Substitutions in a minibinder against a DUF2247 family protein

The target is a DUF2247 family protein from Achromobacter insolitus, possibly a single domain of it.

Target sequence: MDIKLDSDFCLDEAPWMQWRDIKYGVEHGFLSPHGAVKYAVKNLTLDSSVEHYELAGLAGNEVNEVMRHINNLAAEFPKDAEETEKVWIFLIFLWLYRNKDSYEDPLAVVEELYADLGYPESVSSFVRYMPAADASFEGDERLFKNWSKILDLLRTELQIKQE

Starting binder, the first reference: DELLEKMFFKLKIALEDLAEFKSDKDNSEEVRKEAKVLINLLYMAEKKLEKSGIDSKKGKKIRFIIRKLKNQLREILDEN

Modelled complex:
């Protein structure tokens, strides 16, 4: 399943993203190169580096130039790969949760994304074919509750690591 | 310094508008229209900066960005 998120959604829900997060998102196709330019413009200040200014002035179709600047900017701000992956797991499953009514079977989409993303542990509690920790009559409602709870936990965890 | 801050603020608003119309979709007519608006703003900013006589590091950075943006916008308008 190819997953590309709307740039405005990503920037609105995760305004605290860092350059390593932007690089990861563009490299994996979750965020367009144009979305990286929008991030650069949104975070631009008078005292921003020349590299940052140059990126902010690019067109999104200048993919090679966009990637070159992102690579340079990301290199200055190291970040744990696991934390960067967590950002994108949060955004992808948040987007799906909010758009789940557009799908005939949103839990089947969760299963597909779970596999495509390499079986992230944080997602397992709302994957339908995983064993239930409690045996309630809620069925699928338990899965949707877990989904919402995990999104809240990820949001809190990711925001706590901000300055 | 107040002139530079005000010019930066106007430039950032114009950049945000341009980025909005340079979405993942081809909106070349809207992008061209916005590019013309931005070029006029850059010309006005360039003129104000010349009259001010500012030669600070911040002023030089702003002049650099104005030239860079003008070149990029011309490519949008002239490219076939």
């Amino acid at each position: 399943m190819d997953i590309k998120l709307d740039s405005d959604f990503c920037l609105d829900e995760a305004p605290w993203m860092q350059w390593r997060d932007i690089k990861y998102g563009v490299e994996h196709g979750f965020l367009s190169p144009h979305g990286a330019v929008k991030y650069a413009v949104k975070n631009l200040t008078l005292d921003s580096s020349v590299e940052h200014y140059e990126l902010a002035g690019l067109a999104g179709n200048e993919v090679n130039e966009v990637m070159r600047h992102i690579n340079n900017l990301a290199a200055e701000f190291p970040k744990d790969a696991e934390e960067t992956e967590k950002v994108w797991i949060f955004l992808i499953f948040l987007w799906l949760y909010r758009n789940k009514d557009s799908y005939e079977d949103p839990l089947a989409v969760v299963e597909e994304l779970y596999a495509d993303l390499g079986y992230p542990e944080s997602v397992s509690s709302f994957v339908r074919y995983m064993p239930a920790a409690d045996a309630s009559f809620e069925g699928d409602e338990r899965l949707f509750k877990n989904w919402s709870k995990i999104l809240d936990l990820l949001r809190t965890e990711l925001q706590i690591k901000q300055e | 310094d107040e002139l530079l801050e005000k010019m930066f603020f106007k430039l950032k608003i114009a950049l945000e508008d341009l980025a909005e119309f340079k979405s993942d979709k081809d909106n070349s007519e809207e992008v061209r229209k916005e590019a013309k608006v931005l070029i006029n703003l850059l010309y006005m900013a360039e003129k104000k900066l010349e009259k001010s006589g500012i030669d600070s590091k911040k002023g030089k950075k702003i002049r650099f960005i104005i030239r860079k943006l003008k070149n990029q916008l011309r490519e949008i308008l002239d490219e076939n």

Every structure and binding effect described here is computed, and none is measured.

If p.Glu16Val + p.Glu20Asn is tested, it is predicted to come out far behind the reference. In the binder's first helix, Glu16 lies against target Val41, and Glu20 forms a salt bridge with target Lys38 while sitting near the like charge of target Asp8. The new design cannot be placed reliably on the target. Asn20 gives up the charge needed for the bridge, and β-branched valine suits a helix less well than glutamate, so either could be responsible. Neither is kept.

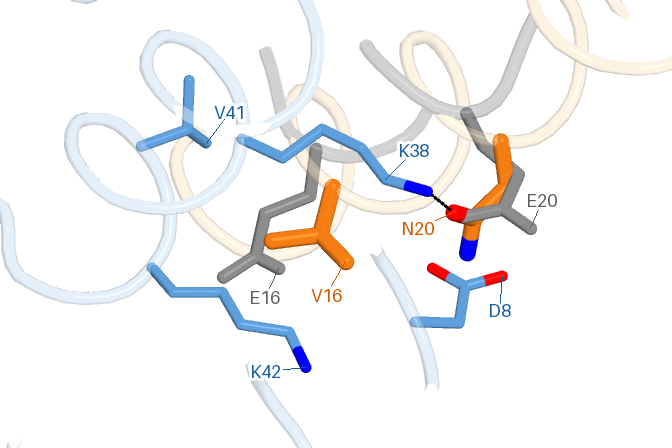
Binder p.Glu16Val + p.Glu20Asn with target Asp8, Lys38, Val41 and Lys42, showing old side chains in gray, new ones in orange and target residues in blue. These views use one predicted model apiece and draw its polar contacts as dashes; the description keeps to bonds found in a majority of the models.

Relative to the reference, p.Lys58Asn is expected to bind about the same. Lys58, in the binder's third helix, rests on target Leu46 and forms a salt bridge with target Asp47, both in a loop. Asn58 keeps the leucine contact and hydrogen-bonds to the aspartate, while binder Leu4 also comes to lie against target Leu46. A neutral polar partner appears to serve Asp47 about as well as a charged one. The reference is unchanged.

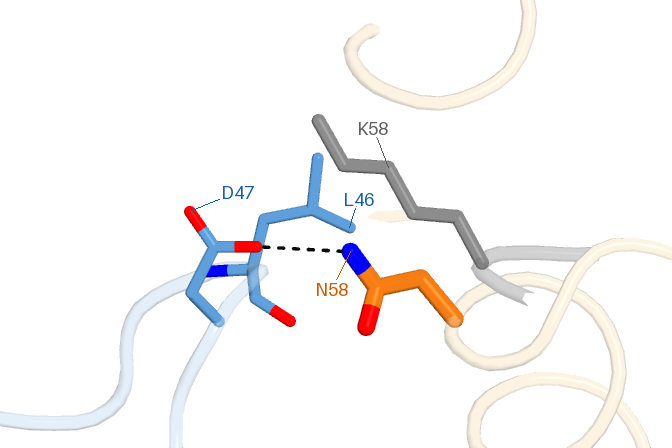
Binder p.Lys58Asn with target Leu46 and Asp47.

Put simply, p.Lys58Asn + p.Leu69Thr makes the binder stick more tightly in the prediction. Asn58 again trades the salt bridge to target Asp47 for a hydrogen bond and stays on target Leu46. Further along the third helix, Leu69 only grazes target Gly57, and Thr69 has no lasting contact with the target. Binder Ile62 gains a contact with target Tyr53. Since p.Lys58Asn alone makes little difference, the gain seems to depend on Thr69, at least alongside Asn58. Its own contacts do not explain this, though a smaller side chain might let the helix settle differently. This design becomes the reference.

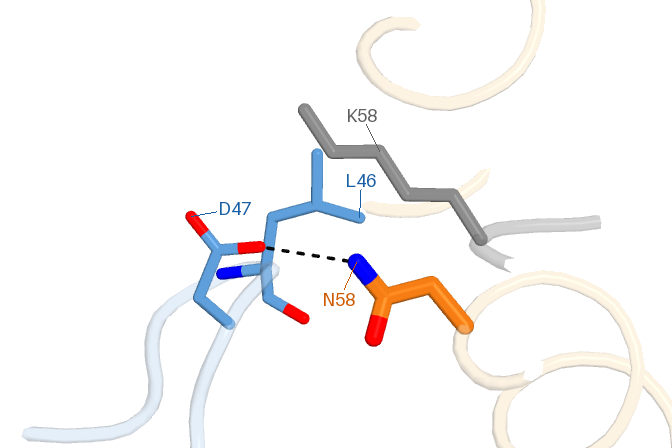
Binder p.Lys58Asn, from the design that also carries p.Leu69Thr, with target Leu46 and Asp47.

If p.Asn58Phe + p.Ile62Leu is tested, it should fall far behind the reference in predicted binding. Binder Asn58 touches target Leu46 and hydrogen-bonds to target Asp47, and binder Ile62 sits against target Tyr53. With both replaced, no dependable binding arrangement emerges. Phenylalanine is bulky and cannot donate a hydrogen bond to the aspartate, while leucine changes the shape presented to the tyrosine. The two effects cannot be separated, and the pair is dropped.

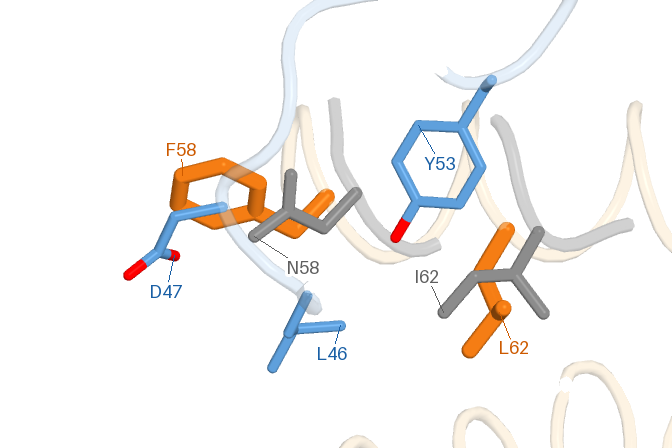
Binder p.Asn58Phe + p.Ile62Leu with target Leu46, Asp47 and Tyr53.

Relative to the reference, p.Phe8Tyr + p.Glu16Tyr is expected to bind much worse. Phe8, in the binder's first helix, nestles among target Leu44, Thr45, Leu46 and Tyr53, and binder Glu16 leans on target Val41. The position of the substituted binder is uncertain. Tyr8 may push a hydroxyl into a largely nonpolar site, or Tyr16 may be too large for its place beside the valine. Both are discarded.

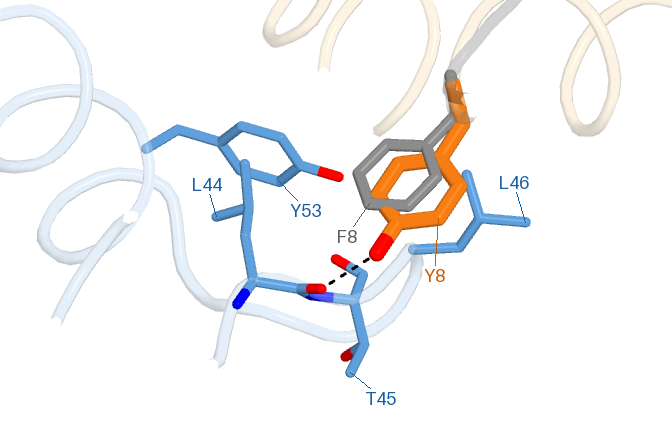
Binder p.Phe8Tyr with target Leu44, Thr45, Leu46 and Tyr53.

In short, p.Ala19Asp + p.Ile62Val makes the modelled binder stick far less tightly. Ala19, in the first helix, hydrogen-bonds through its backbone to target His34. Asp19 also hydrogen-bonds to that histidine and lies against it, and binder Val62 retains the contact of Ile62 with target Tyr53. However, binder Glu20 loses its salt bridge to target Lys38, along with its unfavorable closeness to target Asp8. A second carboxylate beside Glu20 may disturb this end of the interface, although the design does not isolate that effect. The reference stands.

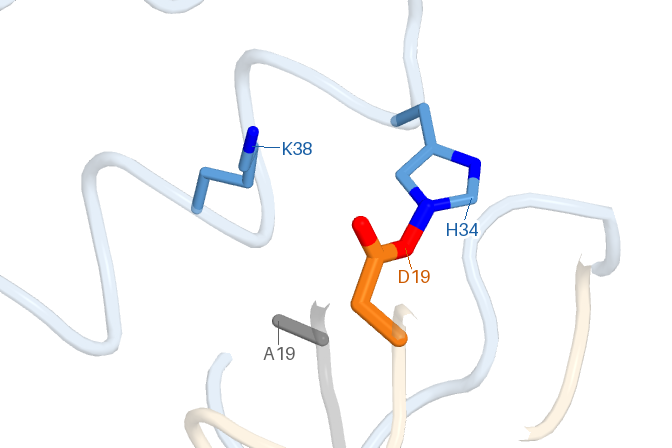
Binder p.Ala19Asp with target His34 and Lys38.

If p.Glu5Lys is tested, it is predicted to come out roughly level with the reference. Glu5, near the start of the binder's first helix, only brushes target Leu46, and Lys5 does the same. Reversing the charge has little effect, which suggests that this position lies at the rim of the interface. The substitution is not carried forward.

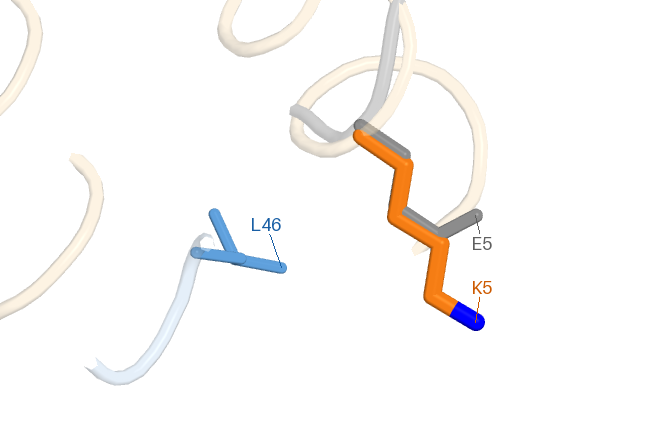
Binder p.Glu5Lys with target Leu46.

Compared with the reference, p.Phe8Met + p.Lys12Tyr has much weaker predicted binding. Binder Phe8 fills the site formed by target Leu44, Thr45, Leu46 and Tyr53, and one helical turn away, Lys12 hydrogen-bonds to the backbone of target Lys42 and Leu44. The new design finds no convincing placement. Methionine is hydrophobic but lacks a flat, rigid ring, and tyrosine is unlikely to reproduce the way a flexible lysine reaches backbone carbonyls. Either loss could be enough, and neither substitution is kept.

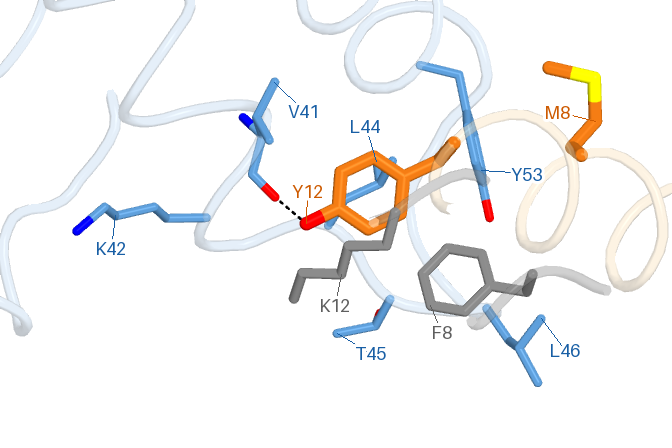
Binder p.Phe8Met + p.Lys12Tyr with target Val41, Lys42, Leu44, Thr45, Leu46 and Tyr53.

Put simply, p.Ala19Leu tightens the binder's predicted hold on the target. Where binder Ala19 offers a backbone hydrogen bond to target His34, Leu19 spreads across His34, Val37, Lys38 and Val41 on one face of a target helix. The likely benefit is the covering of nonpolar surface that alanine is too short to reach, including the hydrocarbon stem of Lys38. Aspartate, seen earlier at this position in a paired design, is poorly suited to such a surface. The Leu19 design becomes the reference.

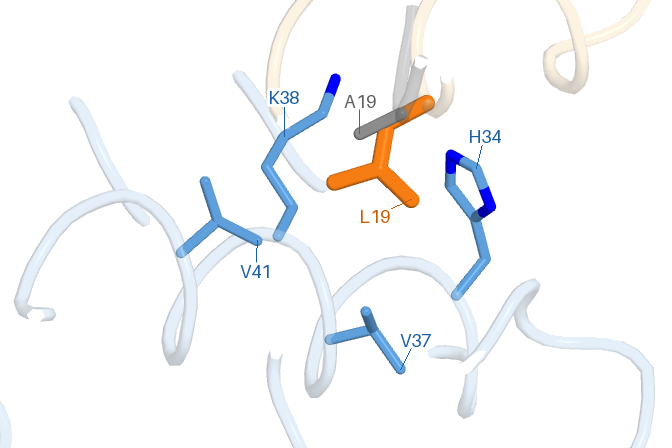
Binder p.Ala19Leu with target His34, Val37, Lys38 and Val41.

If p.Lys22Ile + p.Asn58Val is tested, it is expected to trail the reference by a wide margin. Binder Lys22, in the first helix, makes only glancing contact with target His34 and Ala59, while binder Asn58 meets target Leu46 and Asp47. The substituted binder has no trustworthy position on the target. Like phenylalanine, valine at 58 leaves Asp47 without its polar partner, a plausible common cause, but each comes with another substitution that could also do harm. The pair is set aside.

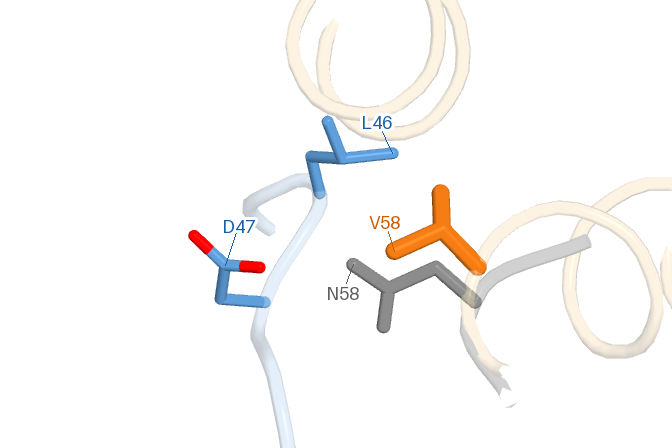
Binder p.Asn58Val, laid onto the earlier design's pose, with target Leu46 and Asp47.

Relative to the reference, p.Ile62Val + p.Ile65Tyr is predicted to bind better. Both isoleucines, in the binder's third helix, lie against target Tyr53. The smaller Val62 only skims target Leu46 and Tyr53, whereas Tyr65 contacts both Tyr53 and Glu54 of the target and hydrogen-bonds to the glutamate. Elsewhere, binder Leu4, Leu11 and Lys12 gain contacts with target Leu46, Tyr53 and Val41, respectively. Binder Leu19 loses touch with target Val41, and binder Lys61 with target Val50. A ring tipped with a hydroxyl suits neighboring aromatic and acidic residues, so Tyr65 is an attractive explanation, but its share cannot be separated from that of Val62. Valine is evidently acceptable here, which casts more suspicion on Asp19 in the earlier pairing. This design becomes the reference.

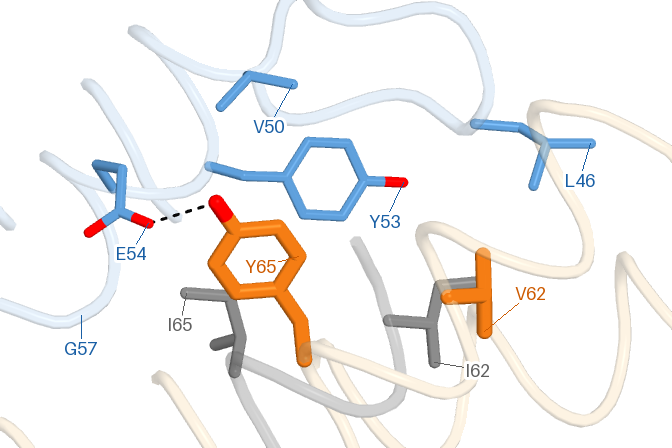
Binder p.Ile62Val + p.Ile65Tyr with target Leu46, Val50, Tyr53, Glu54 and Gly57.

In plain terms, p.Asp1Ser + p.Lys12Ile greatly loosens the binder's predicted grip. Asp1, at the binder's N-terminus, has no persistent target contact. Binder Lys12 now lies along target Val41 and Lys42 as well as hydrogen-bonding to the backbone of target Lys42 and Leu44. No reliable complex is obtained with the pair. The isoleucine side chain cannot make those bonds, so it is the likelier cause, though this design alone does not establish that. Neither substitution is kept.

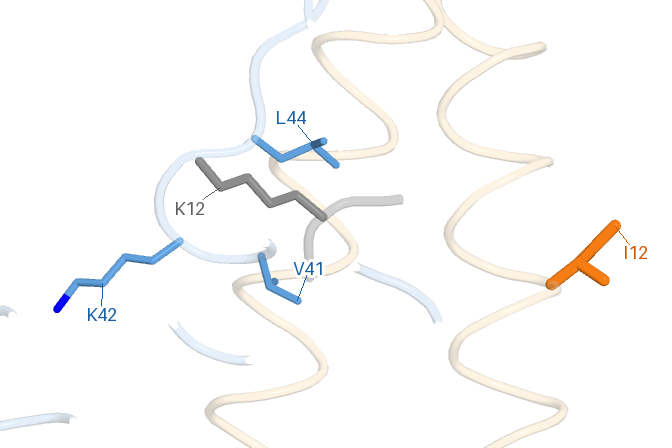
Binder p.Lys12Ile, laid onto the earlier design's pose, with target Val41, Lys42 and Leu44.

If p.Lys12Ile + p.Asp26Ala is tested, it should come out far behind the reference in computed binding. Asp26 sits in a binder loop and does not engage the target consistently, while Ile12 again removes the amine that reaches the target backbone at Lys42 and Leu44. The binder's placement is again unresolved. The same result with a different companion points toward position 12, and the reference is retained.

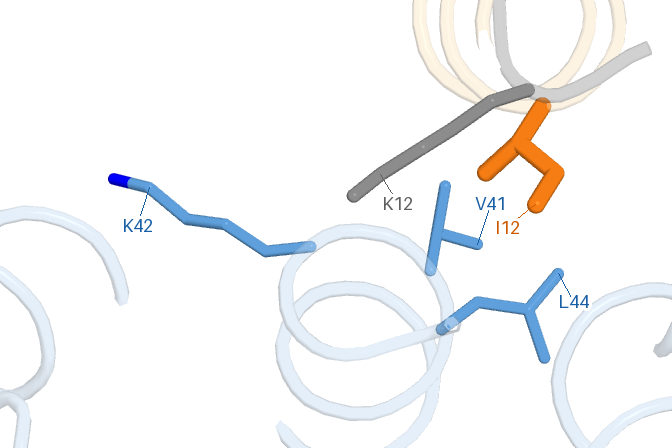
Binder p.Lys12Ile, from the design that also carries p.Asp26Ala, laid onto the earlier pose with target Val41, Lys42 and Leu44.

Against the reference, p.Phe8Val is expected to bind much worse. Binder Phe8 contacts target Leu44, Thr45, Leu46 and Tyr53, but Val8 holds on to nothing in the target and the whole binder shifts. Binder Glu16 leaves target Val41, and binder Glu20 loses its salt bridge to target Lys38. That a single substitution has such distant effects suggests that the ring anchors the first helix, and that valine is too small to do so. Phe8 stays.

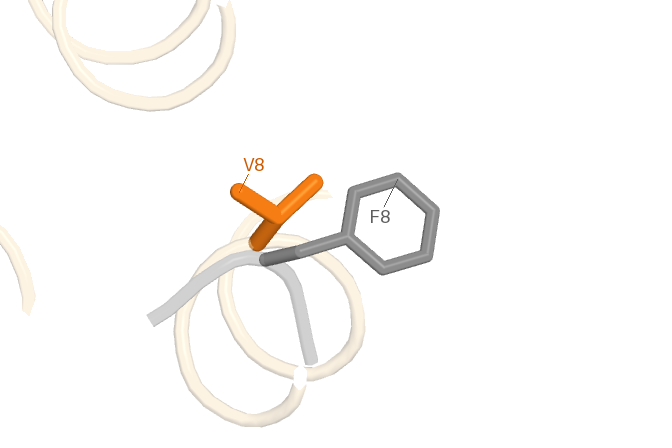
Binder p.Phe8Val, with the old binder laid onto the new pose and no target residue close enough to be drawn.

Put simply, p.Lys12Ile alone makes the binder stick far less tightly in the prediction. In place of Lys12, with its contacts to target Val41 and Lys42 and its hydrogen bonds to the backbone of target Lys42 and Leu44, Ile12 yields no credible binding arrangement. This substitution is therefore sufficient to account for both paired results that include it. Hydrophobic bulk apparently cannot replace a long chain ending in an amine, a reading that also fits the design containing Tyr12. Lys12 stays.

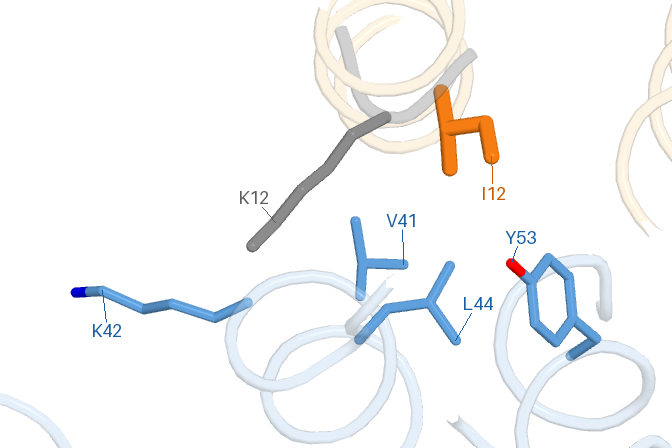
Binder p.Lys12Ile, laid onto the earlier design's pose, with target Val41, Lys42, Leu44 and Tyr53.

If p.Phe21Leu + p.Asp26Ala is tested, it is predicted to be about level with the reference. Neither position 21, in the binder's first helix, nor position 26, in the following loop, makes sustained contact with the target before or after substitution. Both seem to lie outside the binding surface, and the reference is unchanged.

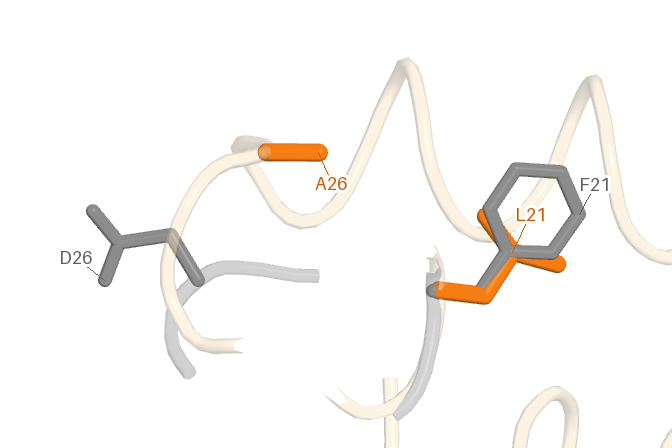
Binder p.Phe21Leu + p.Asp26Ala, with no target residue close enough to be drawn.

The best design overall carries p.Ala19Leu + p.Lys58Asn + p.Ile62Val + p.Ile65Tyr + p.Leu69Thr. It is predicted to bind far better than the starting binder, and its interface is modelled with confidence.

Final binder: DELLEKMFFKLKIALEDLLEFKSDKDNSEEVRKEAKVLINLLYMAEKKLEKSGIDSKNGKKVRFYIRKTKNQLREILDEN

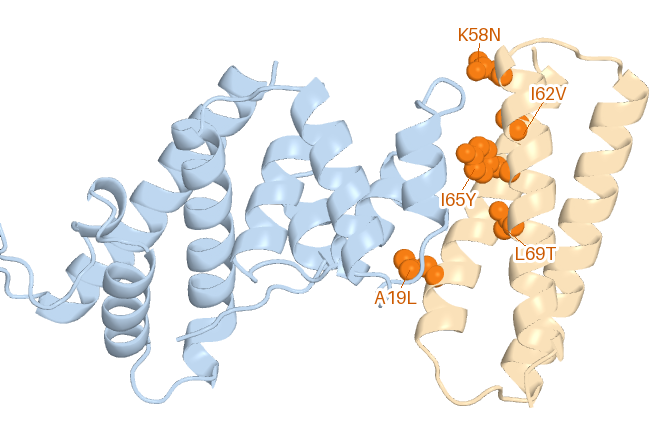
The whole final complex, with the target in pale blue, the binder in pale orange and the side chains that differ from the start as orange spheres.

For this target, the predictions favor a binder whose first helix is anchored by Phe8, set among target Leu44, Thr45, Leu46 and Tyr53, and by Lys12, bonded to the target backbone at Lys42 and Leu44. Binder Leu4, Leu11 and Leu15 add nonpolar contact around them. Position 19 does best with a hydrophobic side chain such as leucine against target His34, Val37 and Lys38. Binder Glu16 beside target Val41 and binder Glu20 paired with target Lys38 are worth keeping, though neither is changed in isolation.

On the third helix, the predictions favor a hydrogen-bond donor at 58, lysine or asparagine, facing target Asp47, and Tyr65 with the small Val62 over target Tyr53 and Glu54. Thr69 is preferred to leucine alongside Asn58, for reasons that remain unclear. Binder Lys68 forms a salt bridge with target Glu54, and binder Lys61 and Gln72 bond to the target backbone at Ser48 and Gly57, but these positions are never varied. Binder positions 5, 21 and 26 tolerate the substitutions tried.

The clearest things to avoid are shrinking binder Phe8 to valine and replacing binder Lys12 with isoleucine. Paired designs also argue, less firmly, against tyrosine or methionine at 8, tyrosine at 12, an acid at 19 and a nonpolar side chain at 58.